Engineer: A loop phenylalanine beside leucine-rich helices marks this site on the restriction enzyme PvuII. The target sequence is: MTFFDSSHKKEIEGLNKLWGALADLEKLGKQKGIDDIFQDNGAKVLQQVIISDLSFLPGREGNDAIDKNNVEWEFKSLNTETTASGFSTDHHATHELLQRFNSVPWLFSFYAGIHLQEMYVLSPGGLSKWTEHQRNHLDERIREGKGKSLNNPKIPIKYVKKHGTKIFPFPQSPIDPATLDGK

The starting minibinder is: SERDKHKIRMDQFYVQLLKDFKKEVGKVKKRLEGAGLSKGQMKELHSIVKTINKAIDDLIDIYQDKIAKLRQ

Predicted complex (target, then binder):
């Protein structure tokens, strides 16, 4: 099942034009020693929302976005230049939180600076093998008297790429900003 | 309908995100103008920002059109 609607081609074409110009701006900034020209997550969220066509409202209960069908999603991103193994989750991952992680869809985004590299979607239940492993680990910790939560269990990159559906780059995708520098 | 009202709120939020991002681009432009650009680099900066702002405005127009259609 496809998670985005081909009817938003106009939005993708507009984003492609914007992205190309943003890459030029970032390059100019780097020439003058200004790394991270956009220091908040605004550009990333804007990009993720437009590409995925997710309806975004600020969540009240820890979910990051609501789609056009009123389904709540979790968003995660990482910088491929600095992160080796996986996506951070929560410093107090309880049984309840692990169950919630397994009950919602996820959008995973891979960045190099402002340059979106890849995006993957996991459907509800897609994290089940990972959450089962984490629950077993948590159960052991509880039995040993070591607390009632896990500290920032990571969702492995390999898991996301193996079990997720890649939604970006598109097969006929816009110019990928990471390739504009001859990479 | 409630679904249409939800979609309108979402598209309005997207318009606001784009407007806020345009303001952020303006702040970046000012930072780079103060960074000792050559005359040629200054022209390049202004051309890039003009392209960015046009692309942002075009996206805003797309979402405002979607809102208008939902209100019909």
């Amino acid at each position: 099942m496809t998670f985005f609607d081909s009817s938003h081609k106009k939005e993708i074409e507009g984003l492609n034009k914007l992205w190309g110009a943003l890459a030029d701006l970032e390059k100019l900034g780097k020439q003058k020693g200004i790394d991270d020209i956009f220091q908040d997550n605004g550009a990333k969220v804007l990009q993720q929302v437009i590409i995925s066509d997710l309806s975004f409202l600020p969540g009240r209960e820890g979910n990051d976005a609501i789609d056009k069908n009123n389904v709540e999603w979790e968003f995660k991103s990482l910088n491929t230049e600095t992160t080796a193994s996986g996506f951070s989750t929560d410093h107090h991952a309880t049984h309840e939180l692990l169950q919630r992680f397994n009950s919602v869809p996820w959008l995973f985004s891979f960045y190099a600076g402002i340059h979106l590299q890849e995006m993957y979607v996991l459907s509800p239940g897609g994290l089940s093998k990972w959450t089962e492993h984490q629950r077993n680990h948590l159960d052991e910790r509880i039995r040993e008297g070591k607390g009632k939560s896990l500290n920032n269990p990571k969702i492995p990159i390999k898991y996301v790429k193996k079990h997720g559906t890649k939604i970006f780059p598109f097969p006929q995708s816009p110019i990928d900003p990471a390739t504009l520098d001859g990479k | 309908s409630e679904r249409d009202k939800h979609k309108i709120r979402m598209d309005q939020f997207y318009v606001q995100l784009l407007k806020d991002f345009k303001k952020e681009v303006g702040k970046v432009k000012k930072r780079l103008e103060g960074a000792g650009l050559s005359k040629g680099q200054m022209k390049e900066l202004h051309s890039i920002v003009k392209t960015i702002n046009k692309a942002i405005d075009d996206l805003i127009d797309i979402y405002q059109d979607k809102i208008a259609k939902l209100r019909q």

Analyst: Every structure and binding outcome here comes from computation, not experiment. Each trial makes swaps in the best binder so far, the parent, and is compared with it.

Engineer: What about F13I/V25M? Binder F13 rests on target F56, and V25 grazes target F38.

Analyst: Predicted affinity holds steady, so the parent stays. I13 shifts to target L57 and P58, while M25 replaces binder V28 against F38, apparently an even trade.

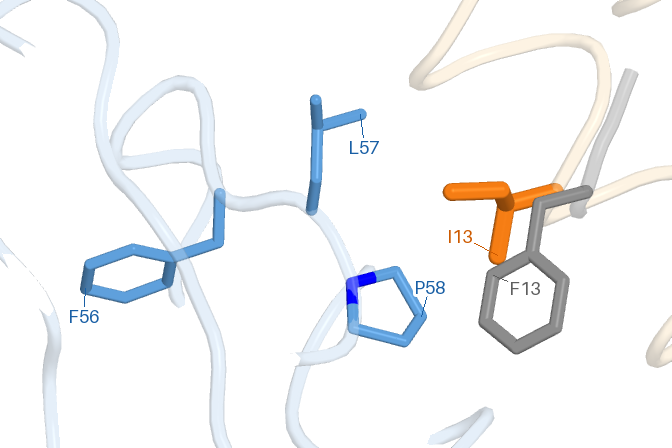
F13I near target F56, L57 and P58, with the old side chain gray, the new orange and target residues blue. Dashes in these pictures mark polar contacts in a single prediction; some don't hold up in repeat predictions, and the text doesn't count them.

Engineer: And L59F? That leucine lies against target E11 and G14.

Analyst: Predicted affinity increases, making this the parent. The ring keeps both contacts and reaches target L15 and I50, probably filling more hydrophobic space.

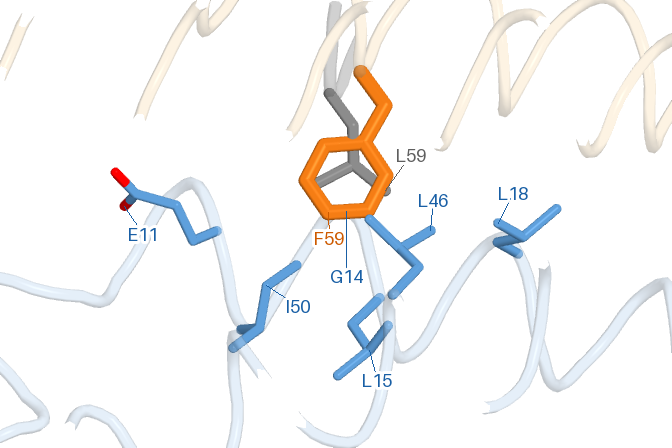
L59F among target E11, G14, L15 and I50.

Engineer: Take K7L/A55Y/F59L/K66A. K7 has no stable partner, A55 touches target K17 and L18, F59 sits as described, and K66 forms a salt bridge with target E11.

Analyst: The set increases predicted affinity and is carried forward. L7 meets target K68, Y55 adds target A21, and binder R3 gains hydrogen bonds to target K68 and N69. These may outweigh the lost ring and salt bridge, though no swap is isolated.

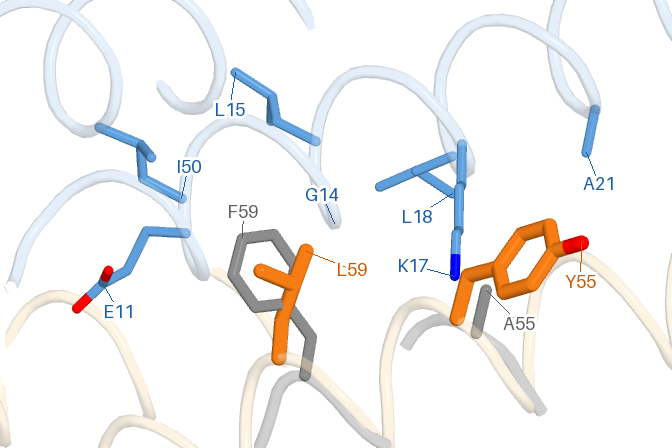
F59L and A55Y near target E11, G14, K17, L18 and A21.

Engineer: What does E44I do? The glutamate only brushes target L28.

Analyst: Predicted affinity is essentially unchanged, and the swap is dropped. I44 finds no lasting contact, suggesting a position outside the interface.

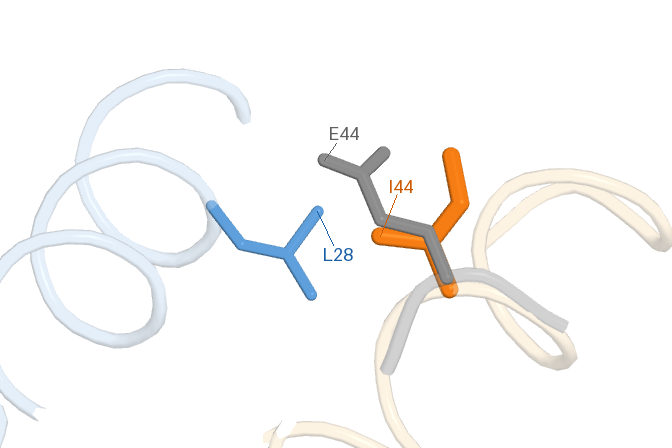
E44I beside target L28.

Engineer: How about Y14F/E24S? Y14 touches target V49 and L54, hydrogen-bonding to the latter's backbone. E24 bonds to the backbone of target D40, close to its negative charge.

Analyst: The parent stays, with predicted affinity about level. F14 loses the bond but adds target I50 and D53; S24 bonds to D40 and touches target F38. Gains and losses may cancel.

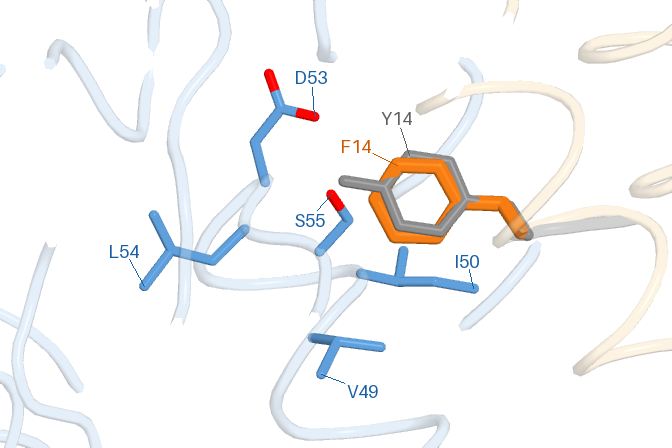
Y14F near target V49, I50, D53 and L54.

Engineer: And F13N? In this parent, the ring contacts target V49, S55 and F56.

Analyst: There is no real change in predicted affinity, so F13 remains. N13 hydrogen-bonds to S55 and the F56 backbone, plausibly compensating for the lost packing.

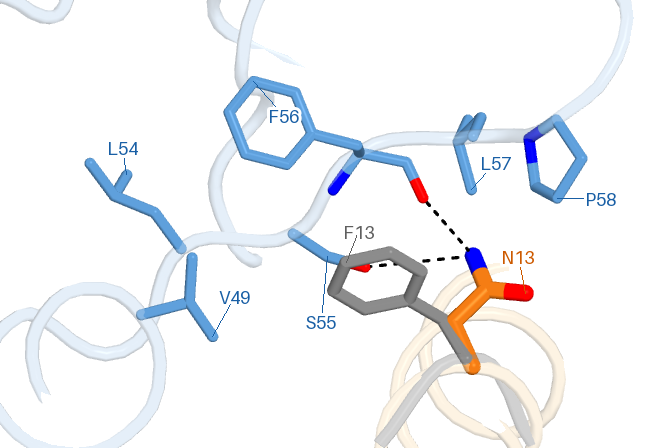
F13N near target V49, S55 and F56.

Engineer: What happens with I52W? The isoleucine nestles among target L18, A21, L22 and L25.

Analyst: Predicted affinity decreases, and I52 is kept. Tryptophan loses L25 despite being larger, so its flat ring probably fits this helical surface less well than a compact, branched chain.

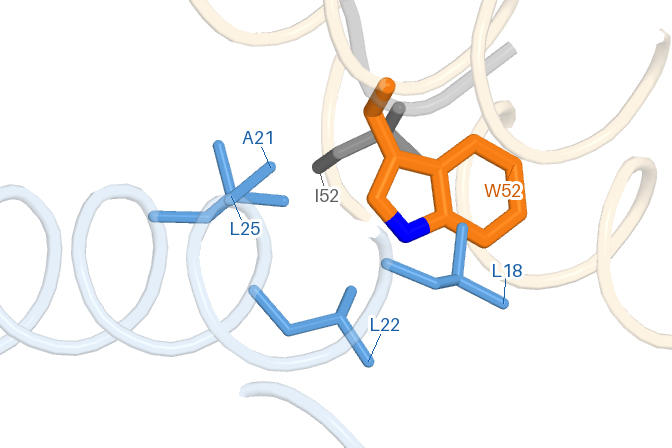
I52W against target L18, A21, L22 and L25.

Engineer: Consider R3S/F13D/F21D/L45M. R3 and F13 have the contacts already described. F21 lies among target L22, F38, G42, A43 and L46, and L45 meets target L28.

Analyst: Together they decrease predicted affinity and are discarded. S3 loses its bonds, D13 bonds to target S55, and M45 retains L28. D21 keeps only A43; a charge in that hydrophobic patch is a likely cost, though not separately tested.

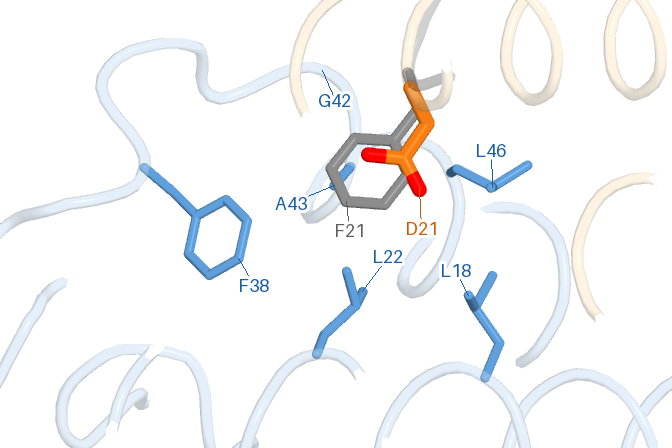
F21D among target L22, F38, G42, A43 and L46.

Engineer: What of F21A/E24K/Y55W/Y63V? F21 fills that patch, E24 adjoins target D40, Y55 covers target K17, L18 and A21, and Y63 touches target E11.

Analyst: Predicted affinity decreases sharply, so the parent stands. The new alanine reaches only target A43, K24 meets target F38, W55 loses target A21, and V63 scarcely reaches E11. Emptying the patch probably hurts, but binder R3 also loses its bonds.

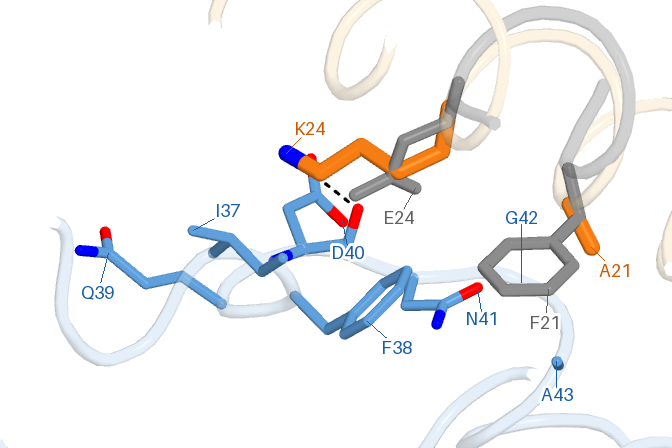
E24K and F21A near target F38, D40, G42 and A43.

Engineer: And R3L alone? The arginine bonds to target N69 and the backbone of target K68.

Analyst: This swap decreases predicted affinity, and R3 stays. Leucine makes no stable contact and has no side-chain donors, which suggests that arginine's hydrogen bonding to this loop matters.

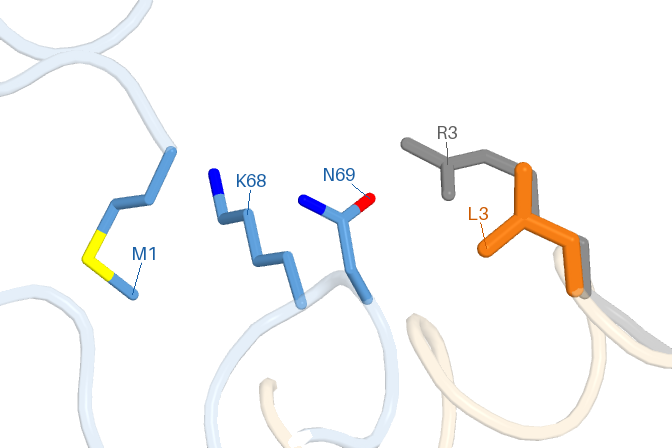
R3L near target K68 and N69.

Engineer: How does R9M/I48R/Y55W/Y63K fare? R9 skims target L57, I48 leans on target D24 and L25, and both tyrosines sit as before.

Analyst: Predicted affinity decreases; none is kept. R48 and K63 form salt bridges with target D24 and E11 respectively, M9 has no partner, and W55 shifts toward target G14, L15 and I50. Binder F13 loses some packing and Y14 its hydrogen bond, but the contacts don't clearly explain the result.

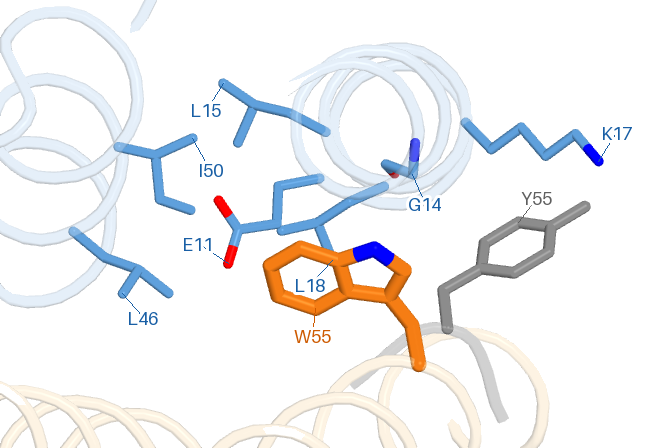
Y55W near target G14, L15, K17, L18 and I50.

Engineer: What about F13L/Y14N? F13 touches target V49, S55 and F56, while Y14 contacts target V49 and bonds to the L54 backbone.

Analyst: With this pair, predicted affinity increases, giving a new parent. Both new residues touch S55, which hydrogen-bonds to N14 and the backbone of binder M10. Binder L17 picks up F56. Smaller side chains may let the helix settle against this loop, though neither swap can take sole credit.

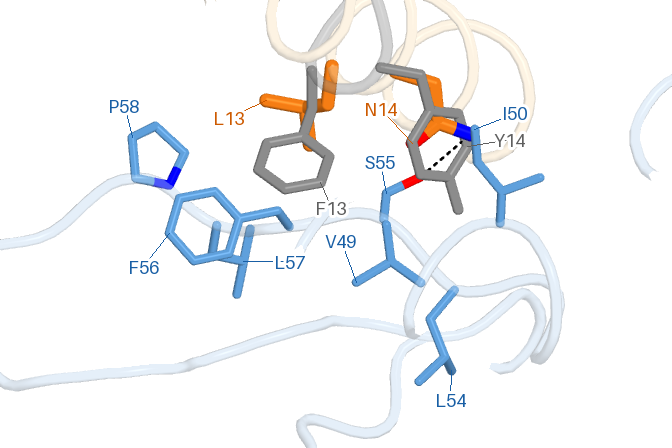
Y14N and F13L near target V49, L54, S55 and F56.

Engineer: And A35V/I48Y? A35, in the binder's loop, touches target K32; I48 still meets target D24 and L25.

Analyst: Predicted affinity hardly moves, and the parent is retained. V35 keeps K32, while Y48 exchanges L25 for target L28, seemingly an equivalent surface.

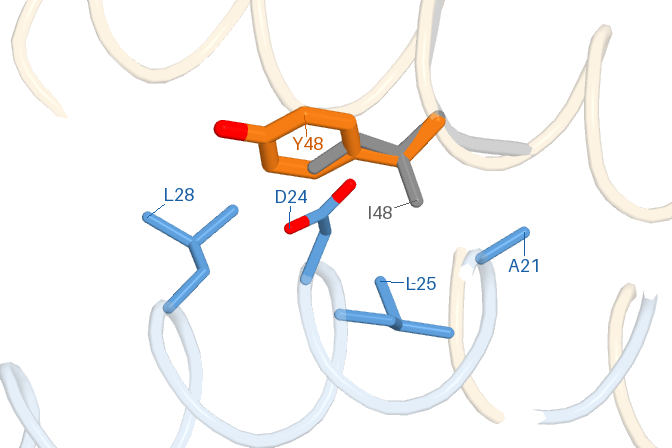
I48Y near target D24, L25 and L28.

Engineer: Take M10L/I48E/Y55Q/L59F. M10 spans target L54, S55, I66, D67 and K68. I48 and Y55 sit as before, and L59 touches target E11, G14 and L18.

Analyst: A large decrease in predicted affinity rules the set out. L10 keeps only S55 and K68, E48 puts its charge beside target D24, and Q55 loses target A21. Lost packing and repulsion are plausible causes. F59 again reaches target L15 and I50, and having helped alone earlier, it is a less likely culprit.

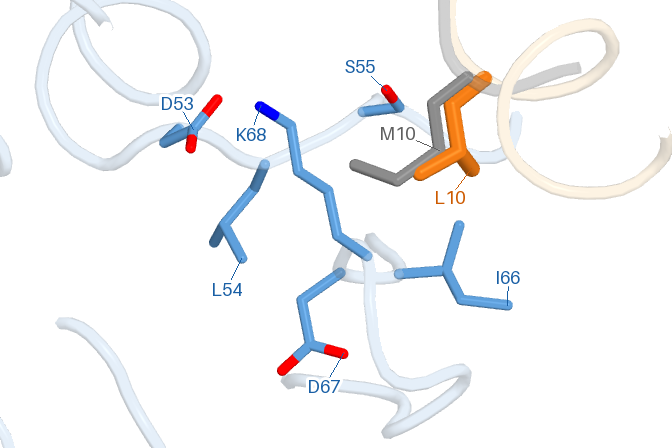
M10L near target L54, S55, I66, D67 and K68.

Engineer: What does R3N/M10A/F21I/L37D do? R3 bonds to the backbone of target K68, M10 and F21 occupy their patches, and L37 touches target K32.

Analyst: Predicted affinity decreases steeply, leaving the parent in place. N3 hardly reaches K68, A10 retains only target S55, I21 loses target L22 and F38, and D37 has no stable partner. Binder L13 and N14 also lose S55, so the damage is probably shared.

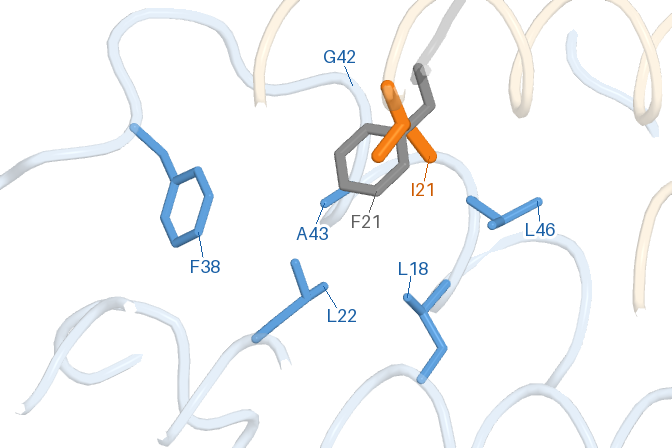
F21I among target L22, F38, G42, A43 and L46.

Engineer: Which design ranks highest overall?

Analyst: The one carrying K7L/F13L/Y14N/A55Y/K66A, with position 59 back at leucine. Its predicted affinity is far above the start's, and its interface is modelled with confidence. Its sequence is: SERDKHLIRMDQLNVQLLKDFKKEVGKVKKRLEGAGLSKGQMKELHSIVKTINKYIDDLIDIYQDAIAKLRQ

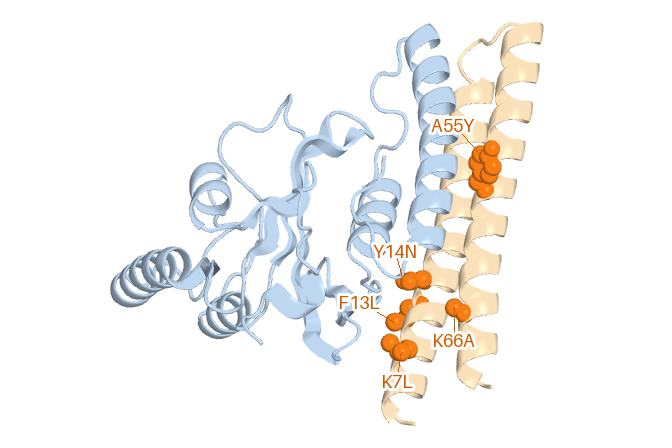
The final complex, with the target pale blue, the binder pale orange and side chains that differ from the start as orange spheres.

Engineer: So what does this target want from a binder?

Analyst: The predictions favor a fitted hydrophobic center: an aromatic F21 against target L22, F38 and L46, and a branched I52 between target L18 and L25. Beside them, binder Y55 covers target K17, L18 and A21, and position 59 accepts leucine or phenylalanine. They also favor a long, flexible M10 between target S55 and I66, a small polar N14 bonding to S55, and R3 reaching the backbone of target K68. Support for binder positions 10, 14, 21 and 55 comes only from combined swaps, while 13 and 44 look tolerant.

The predictions argue against tryptophan at binder position 52 or leucine at 3 and, less certainly, against shrinking 10 or 21, placing a charge at 21, or facing target D24 with another acid.